Substitutions in a minibinder against heme-binding protein 1-like isoform X1

The target was heme-binding protein 1-like isoform X1 from Hylinae, and the binder was a minibinder of 86 residues.

Target sequence: MMKFSRCVILLSLIVAYGTAKPSKVNENLGKDQYLAKAKQQITEKFQFPSFCNGVECPKYHLVKKYSGFEHRQYDATQWISTPVTLDGEGISIHYKHLLQYISGFNSAGVHLSITAPVLIMIQLGKDNPENNTMSIFLSANLKDPPMPSNPIVSLQSYPKASLYVRSFDGYALAEDYRKHIEALTEQLTALGLDFNKSFFACNIYDPPTKLTNRHNEVWVVAA

Starting binder sequence: MKEEELEELRKQNERILKALIKKLRRDGYSEETVRDFAEFYEETFEEFVREYEEMDDDIDFEEVQLYFWQSNLRRRSTFLFRILRR

This is the structural model for those sequences.
């Protein structure tokens, strides 16, 4: 069994929260069209939880709030993903590959929207202990995501899913994610709530420059 | 201008380090470990500074920010991996 402490997942740290540039369309539109686009962007900002920092997050509805975690039903999602080795240098290199895709290293040569979260999927099965992935969420409005130019990077779709989600604050290190996933799974077991035990996800919502009011999550799939 | 950008990056690095030091203390790490972390974090920031100075002058600061964030992840993970392996 892989120990979480050997997971060098430094997960407080980097959200592709980079620069939120105005749409290029705004530069070429008349005043009325520009104002309508700006209003839409403001409305979209307030549609998502505050922990999304004004960028798009995966959409869900809250099924039930428990003490210490939530049951959420997430819409289907698309992600740009890469395999990750759970050591410090491996995670950094693979994150760079995902950022390059977002920044134009893709079949369309386009810069994609900044979203949250960054997700690390940790496999717990003994057959594939190193089959972990790091992923960046792709906007739900992106109907046909461009193909990645780097062969180690791939598109990944997840269907509509029921999740149990535990959130916590502050800068999160690998030990913090281990602590919180253990707390979540213990609580689920005590309540008789079934969940998939083959993997879990660690989620990073904040760039390293956000010093306070940080938001971190661990996810398991409800069974 | 690179000098102004570098000063901004130094300020960001300083603020992040202070926050990480507070977290390490709250988590119960010894003052020796905190000091070792802080020294490592500053030394590796200077490595990033040399990389930044070698970048093309026309690189967008927003892109530099992404490399700075990637460097931050590397530096933190490398240090924690060292202390966990003992």
């Amino acid at each position: 069994m892989m120990k979480f402490s050997r997971c060098v997942i430094l997960l407080s740290l980097i959200v592709a929260y980079g620069t939120a540039k105005p749409s290029k369309v705004n530069e070429n539109l008349g005043k009325d069209q520009y104002l309508a686009k700006a209003k839409q962007q403001i409305t979209e900002k307030f549609q998502f939880p505050s922990f999304c920092n004004g960028v798009e997050c995966p959409k869900y509805h809250l099924v039930k709030k428990y003490s210490g975690f939530e049951h959420r039903q997430y819409d289907a999602t698309q992600w740009i993903s890469t395999p990750v080795t759970l050591d410090g240098e491996g995670i950094s290199i693979h994150y760079k590959h995902l950022l390059q895709y977002i920044s134009g290293f893709n079949s369309a040569g386009v810069h994609l929207s900044i979203t949250a979260p960054v997700l690390i999927m940790i496999q717990l099965g003994k057959d594939n202990p190193e089959n972990n992935t790091m992923s960046i969420f792709l906007s739900a409005n992106l109907k046909d995501p461009p193909m990645p130019s780097n062969p180690i990077v791939s598109l990944q779709s997840y269907p509509k899913a029921s999740l149990y989600v535990r959130s916590f604050d502050g800068y999160a290190l690998a030990e913090d994610y281990r602590k919180h996933i253990e707390a979540l799974t213990e609580q689920l077991t005590a309540l008789g709530l079934d969940f998939n035990k083959s993997f879990f996800a660690c989620n990073i919502y904040d760039p390293p420059t956000k010093l306070t009011n940080r938001h971190n999550e661990v996810w398991v799939v409800a069974a | 201008m690179k000098e102004e950008e570098l000063e901004e990056l130094r300020k960001q690095n300083e603020r992040i380090l202070k926050a990480l030091i507070k977290k390490l203390r709250r988590d119960g790490y010894s003052e020796e470990t905190v000091r070792d972390f802080a020294e490592f974090y500053e030394e590796t920031f200077e490595e990033f500074v040399r990389e930044y100075e070698e970048m093309d002058d026309d690189i967008d600061f927003e892109e530099v920010q992404l490399y700075f964030w990637q460097s931050n992840l590397r530096r933190r993970s490398t240090f924690l991996f060292r202390i966990l392996r003992r």

The structures and the changes in binding reported here were computed by a model that scores predicted interfaces; none was measured, and whether any design really binds is unknown.

1. Trial 1 made the substitution L73N in the third helix of the binder. It was predicted to impair binding, and the starting design remained the best design so far. Leu73 of the binder had rested against three hydrophobic residues of the target, Leu13, Ile14 and Ile91. With asparagine there, the model could not settle on a placement for the side chain, so its new contacts are unknown. A likely reason is polarity: asparagine's amide is poorly suited to a wholly hydrophobic patch that leucine had filled.

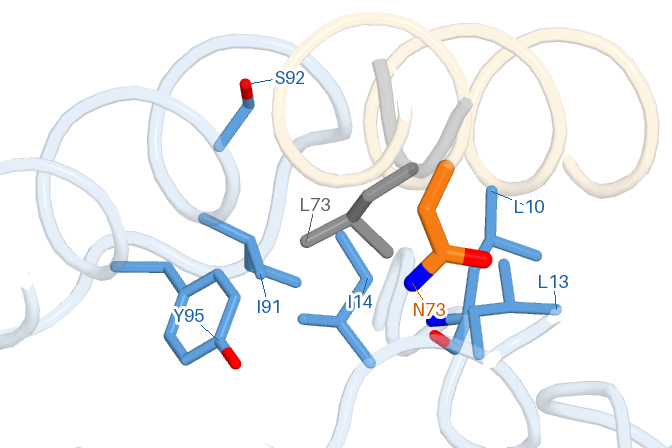
Close-up of L73N, with the old binder side chain in gray, the new one in orange and target residues including Leu13, Ile14 and Ile91 in blue, the variant laid onto the earlier design's pose. These views use one predicted model apiece and draw its polar contacts as dashes; the text counts only contacts that most of the models share.

2. Trial 2 combined K23M, in the first helix, with Q70R, in the third. The pair ranked far worse, and the starting design was kept. Binder Lys23 had done several jobs at once: its side chain hydrogen-bonded to the backbone of target Tyr171, lay against Tyr171 and Leu173, and formed a salt bridge with target Asp176. Binder Gln70 had hydrogen-bonded to target Ser92 and sat against it. Neither new side chain was placed with confidence. Methionine has no charge with which to answer Asp176, which may account for part of the large loss, but the trial does not separate the two substitutions.

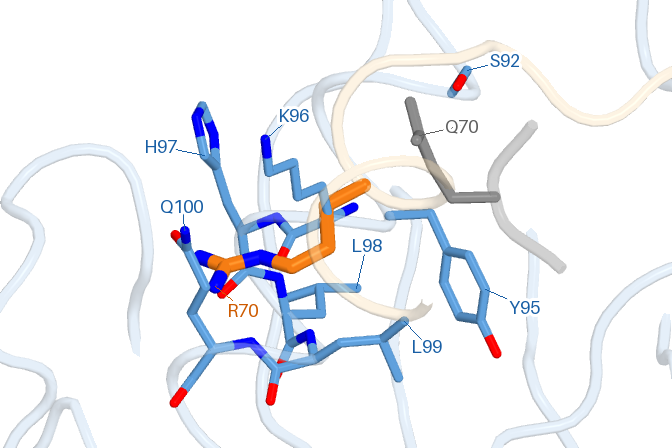
Close-up of Q70R near target residues Ser92, Tyr95, Lys96 and Leu99, the variant laid onto the earlier design's pose.

3. Trial 3 tested W69L, again in the third helix. This substitution was predicted to weaken binding, so Trp69 stayed. The tryptophan had covered a broad stretch of the target, touching Ile14, Tyr17, Pro207 and Pro208. No reliable position was found for the leucine. Leucine is hydrophobic too, so the difference probably lies in size: it is smaller than tryptophan and has no aromatic ring to spread over the same area.

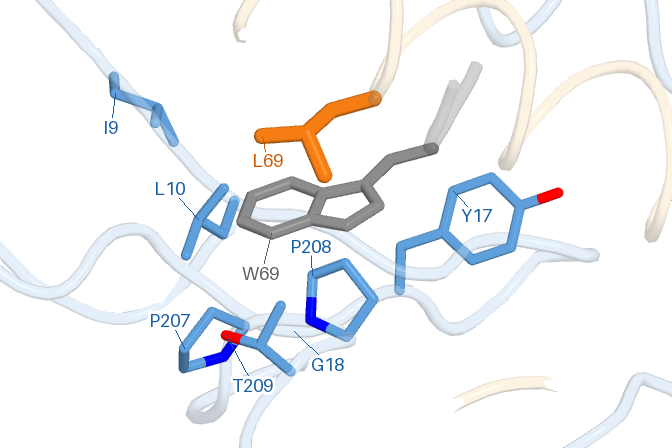
Close-up of W69L near target residues Tyr17, Pro207, Pro208 and Thr209.

4. Trial 4 made the substitution R74Y, one turn along the same helix from Gln70. It was predicted to be harmful, and the starting design was retained. Arg74 of the binder had rested against target Ser92, whereas the tyrosine could not be placed with confidence. The exchange gave up a positive charge for a neutral aromatic ring, but a contact with an uncharged serine does not show why that should matter, and the result is left unexplained.

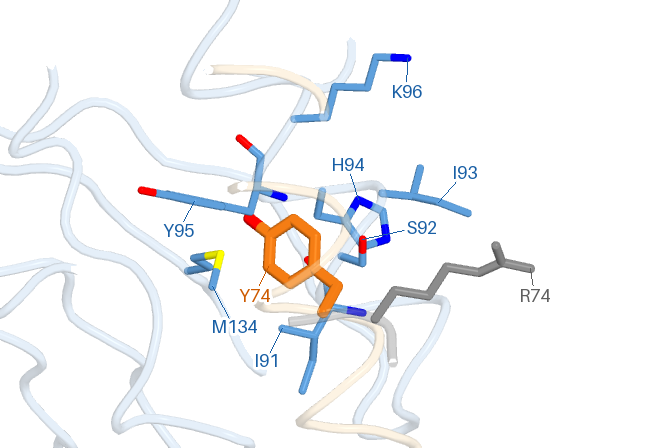
Close-up of R74Y near target residues Ser92, Tyr95 and Lys96, the variant laid onto the earlier design's pose.

5. Trial 5 joined K23M to W69V. Together they were predicted to diminish binding by a large margin, and neither was carried forward. The first substitution again removed the lysine that paired with target Asp176 and hydrogen-bonded to the backbone of target Tyr171. The second replaced the tryptophan that lay over target Ile14, Tyr17, Pro207 and Pro208 with a much smaller side chain. The model gave neither newcomer a dependable position. Loss of charge at one site and of hydrophobic area at the other would both be expected to hurt, though their shares cannot be told apart.

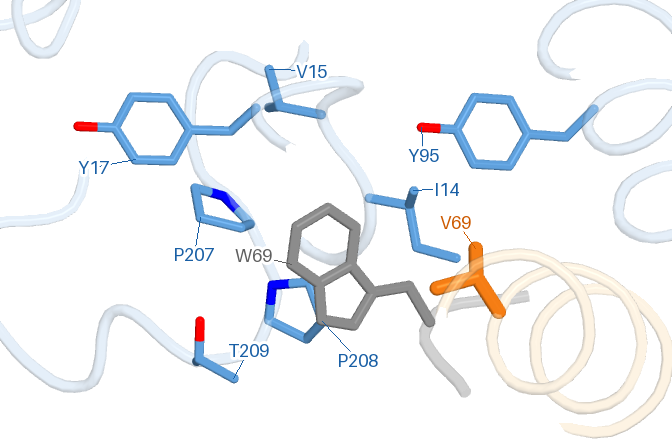
Close-up of W69V near target residues Ile14, Tyr17, Pro207 and Pro208, the variant laid onto the earlier design's pose.

6. Trial 6 returned to position 69 alone, with W69F. The variant ranked worse than the starting design, which therefore stood. Phenylalanine keeps an aromatic ring but is smaller than tryptophan, and its placement against the target was uncertain. Since the target surface here includes Ile14, Tyr17, Pro207 and Pro208, the likeliest reading is that one ring covers less of it than tryptophan's two fused rings.

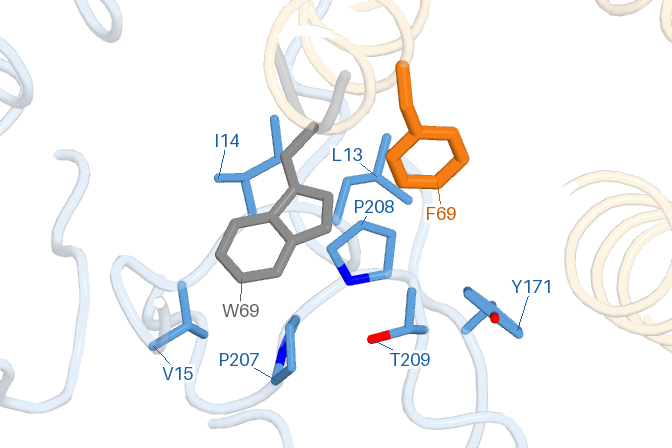
Close-up of W69F near target residues Leu13, Ile14, Pro207 and Pro208, the variant laid onto the earlier design's pose.

7. Trial 7 paired S77G, near the end of the third helix, with F81D, in the loop that follows. The double variant was predicted to impair binding and was not kept. Ser77 of the binder had sat against target Leu10 and Gly88, while binder Phe81 made only a glancing contact with target Asp87. Neither replacement was confidently placed. Aspartate would bring a negative charge near the negative Asp87, a plausible source of harm, but the trial does not show how much S77G contributed.

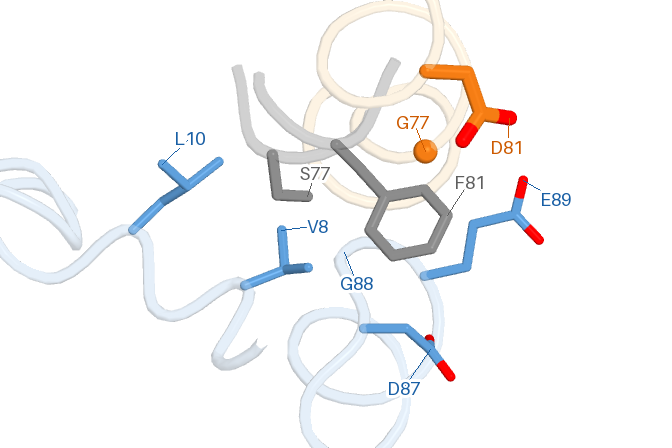
Close-up of S77G and F81D near target residues Leu10, Asp87 and Gly88, the variant laid onto the earlier design's pose.

8. Trial 8 made a milder change at the same loop position, F81L. Even so, it was predicted to weaken binding, and Phe81 was retained. Leucine adds no charge, so repulsion from target Asp87 cannot be the explanation here. What F81L shares with F81D is the loss of the aromatic ring, which may be what counts, although the slight contact Phe81 made in the starting design gives little direct support. The leucine itself had no certain position.

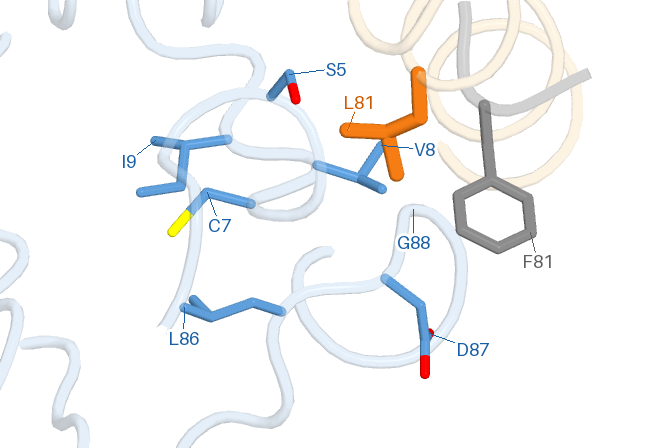
Close-up of F81L near target residues Val8, Asp87 and Gly88, the variant laid onto the earlier design's pose.

9. Trial 9 combined D36N, in the second helix, with W69F. The combination ranked worse, leaving the starting design in place. Asp36 of the binder had no steady contact with the target, so its contacts give no reason to expect a direct effect from removing its charge. W69F had already been predicted to be harmful by itself, and the smaller ring at position 69 could be enough to account for the result. Both new side chains lacked a confident placement.

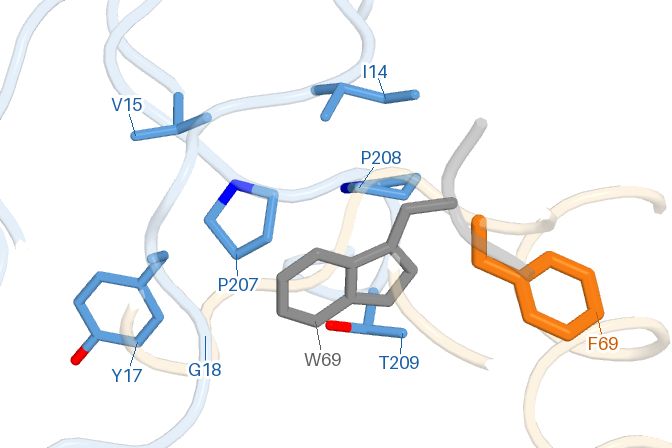
Close-up of W69F near target residues Ile14, Tyr17, Pro207 and Pro208, the variant laid onto the earlier design's pose.

10. Trial 10 made two conservative changes in the third helix, Y67W and S77T. They were predicted to be harmful together, and the starting design was kept. Tyr67 of the binder had lain against target Lys96, and binder Ser77 against target Leu10 and Gly88. Each substitution enlarged a side chain while broadly preserving its character, and neither result could be placed with confidence. The contacts do not explain the loss or show which change was responsible.

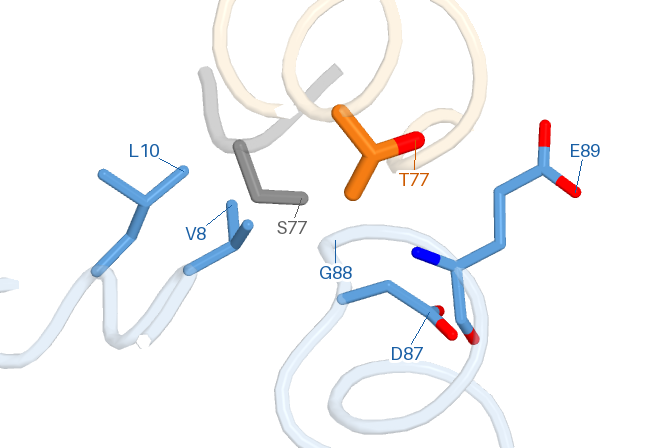
Close-up of S77T near target residues Leu10, Asp87 and Gly88, the variant laid onto the earlier design's pose.

11. Trial 11 introduced two tyrosines, I16Y in the first helix and L84Y in the loop near the end of the chain. The variant was predicted to diminish binding and was set aside. Ile16 of the binder had rested against target Pro208 and Thr209; binder Leu84 only grazed target Glu175. The model found no trustworthy position for either tyrosine. Tyrosine is larger and more polar than isoleucine, and may have fitted poorly at position 16, but L84Y was changed at the same time.

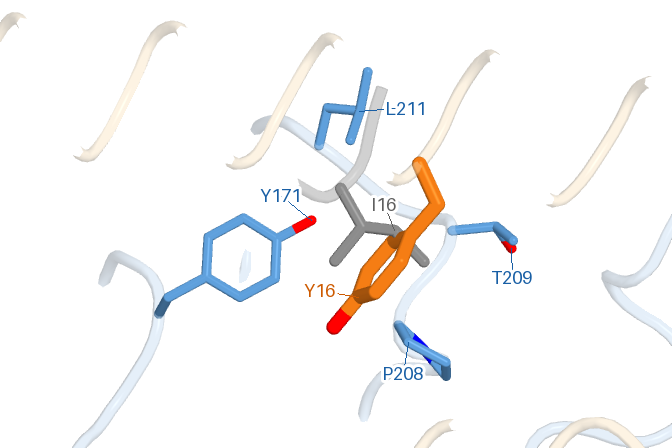
Close-up of I16Y near target residues Tyr171, Pro208, Thr209 and Leu211.

12. Trial 12 tested R76T, in the third helix, on its own. It was predicted to improve binding by a large margin, and the variant became the best design so far. Arg76 of the binder had lain against target Leu13; Thr76 only brushed it. The whole pose shifted, and binder Ile16 now met target Tyr171 and Leu211, while binder Leu20 reached target Leu10. In exchange, Gln70 lost its packing against target Ser92, and Leu80 lost its own against target Leu173. Removing a bulky charged side chain from beside a hydrophobic leucine may have let the helices settle into this arrangement.

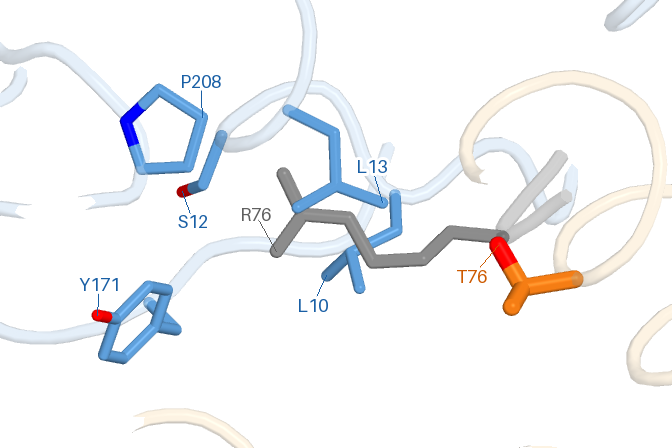
Close-up of R76T near target residues Leu10, Leu13, Tyr171 and Pro208.

13. Trial 13 added W69F and L80E to the R76T design. The pair was predicted to be harmless but brought no gain, so the R76T design remained the best. In that design Trp69 lay against target Leu13 and Pro208; Phe69 instead met Val15, Pro208 and Thr209. Leu80, in the loop, had lightly touched target Val8, Leu10 and Leu173, and Glu80 touched only Cys7. As the pose moved, the side chain of binder Ser77 gained a hydrogen bond to the backbone of target Gly88. Ile16 lost target Leu211, Lys23 lost Ala172 and Leu73 lost Ile14. Gains and losses may simply have offset one another.

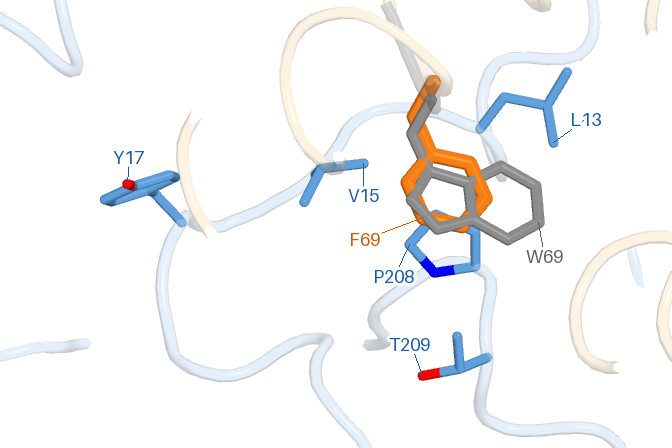
Close-up of W69F near target residues Leu13, Val15, Pro208 and Thr209.

14. Trial 14 combined I16V, in the first helix, with N72T, in the third. It ranked better, and both substitutions were carried forward with R76T. The direct contacts would not have suggested this: Ile16 had touched target Tyr171, Pro208, Thr209 and Leu211, while Val16 kept only Tyr171. Position 72 grazed target Leu13 before and after. The gains appeared elsewhere, where binder Leu66 came against target Val15 and binder Trp69 added Val15 and Thr209. The smaller valine may have allowed a closer fit of its neighbors, but the two changes were not tested apart.

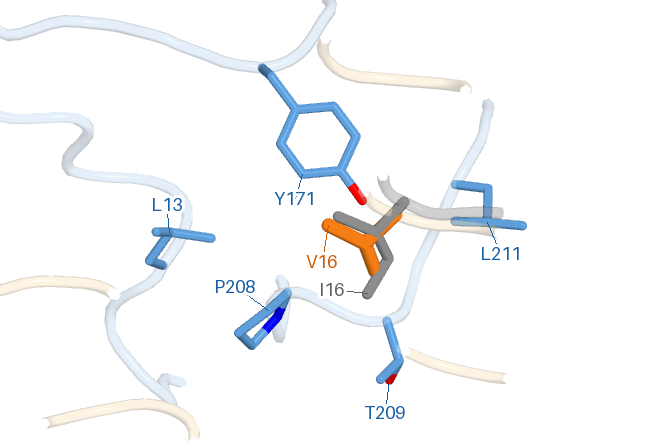
Close-up of I16V near target residues Tyr171, Pro208, Thr209 and Leu211.

15. Trial 15 joined S77G to L80E. Together they were predicted to strengthen binding, and the variant became the best design so far. Ser77 of the binder had rested against target Ile9, whereas Gly77 made only light contact with Cys7, Val8 and Gly88. Leu80 had lain against target Val8, and Glu80 moved to Cys7. Around them, the backbone of binder Phe79 formed a hydrogen bond with the backbone of target Val8, Thr72 came against Leu13 and Leu73 against Leu10. Only Lys23's contact with target Ala172 was lost. Glycine, the smallest residue, may have given the binder's loop room to approach the target, though the credit cannot be divided.

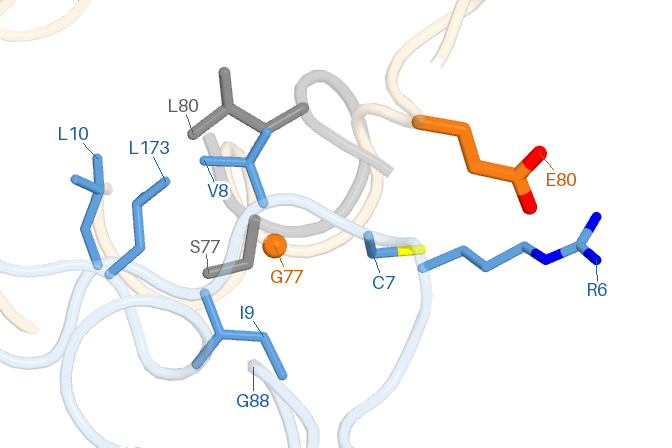
Close-up of S77G and L80E near target residues Cys7, Val8, Ile9 and Gly88.

16. Trial 16 made the substitution F61E, at the start of the third helix. It was predicted to impair binding severely, and the previous design was kept. Neither Phe61 nor Glu61 had a steady contact with the target, so the effect was indirect. The pose shifted, and three contacts from the first helix disappeared: Gln12 with target Thr209, Val16 with Tyr171, and Leu20 with Leu10. Phe61 may help hold the binder's own helices together, a role for which a charged glutamate would be ill suited.

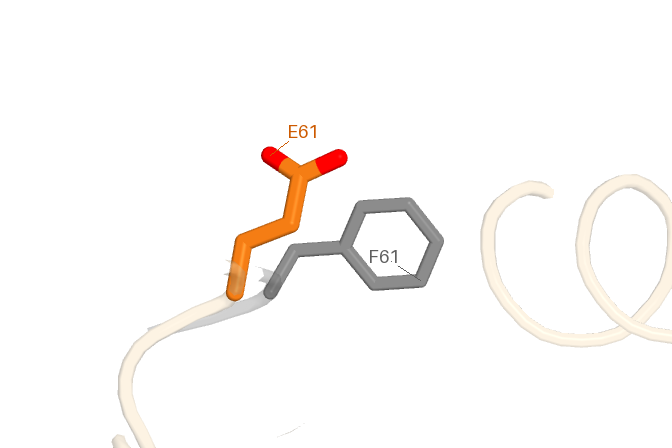
Close-up of F61E, with the old binder laid onto the new pose and no target residue close enough to be drawn.

The best design overall was the one reached in trial 15. It carries I16V, N72T, R76T, S77G and L80E, and was predicted to bind far better than the starting design.

Final binder sequence: MKEEELEELRKQNERVLKALIKKLRRDGYSEETVRDFAEFYEETFEEFVREYEEMDDDIDFEEVQLYFWQSTLRRTGTFEFRILRR

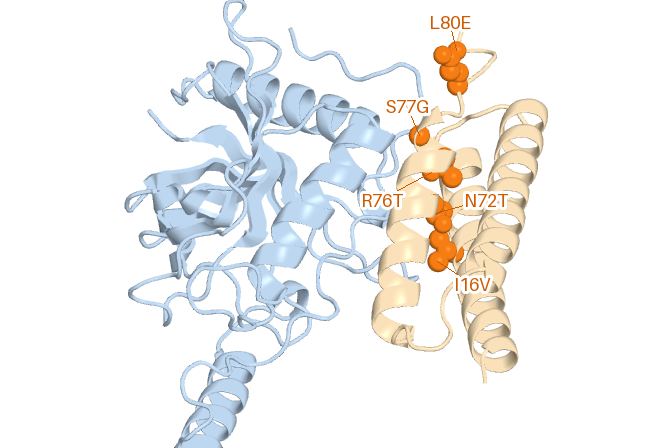
The whole final complex, with the target in pale blue, the binder in pale orange and the side chains that differ from the start shown as orange spheres.

The predictions favor a binder that meets this target with its first and third helices and the loop after the third. In the first helix, position 23 appears to need a lysine, which can pair with target Asp176 and hydrogen-bond to the backbone of Tyr171. Both trials of methionine there fared very badly, though each included a second change. Position 16 seems to suit a modest hydrophobic side chain: valine was part of an improvement and tyrosine part of a loss.

In the third helix, position 73 favors a hydrophobic residue such as leucine against target Leu10, Leu13 and Ile91, and asparagine is best avoided. Position 69 favors tryptophan, which in the final design covers target Leu13, Val15, Pro208 and Thr209. Leucine and phenylalanine each ranked worse alone in the starting design, although phenylalanine was tolerated alongside L80E once R76T was present. Arginine is preferred to tyrosine at position 74, where it finally lay against the oppositely charged target Glu89. At position 76, the clearest single lesson is to avoid arginine beside target Leu13 and use the smaller, uncharged threonine.

In the loop, position 81 favors phenylalanine, which ended against target Val8 and Leu173; leucine ranked worse, as did aspartate in a double variant. Glycine at 77 and glutamate at 80 look favorable as a pair, but glycine also featured in a losing pair, so its value seems to depend on its surroundings. Finally, a residue that never touches the target can still matter: the predictions favor keeping phenylalanine at position 61 and keeping charge away from it.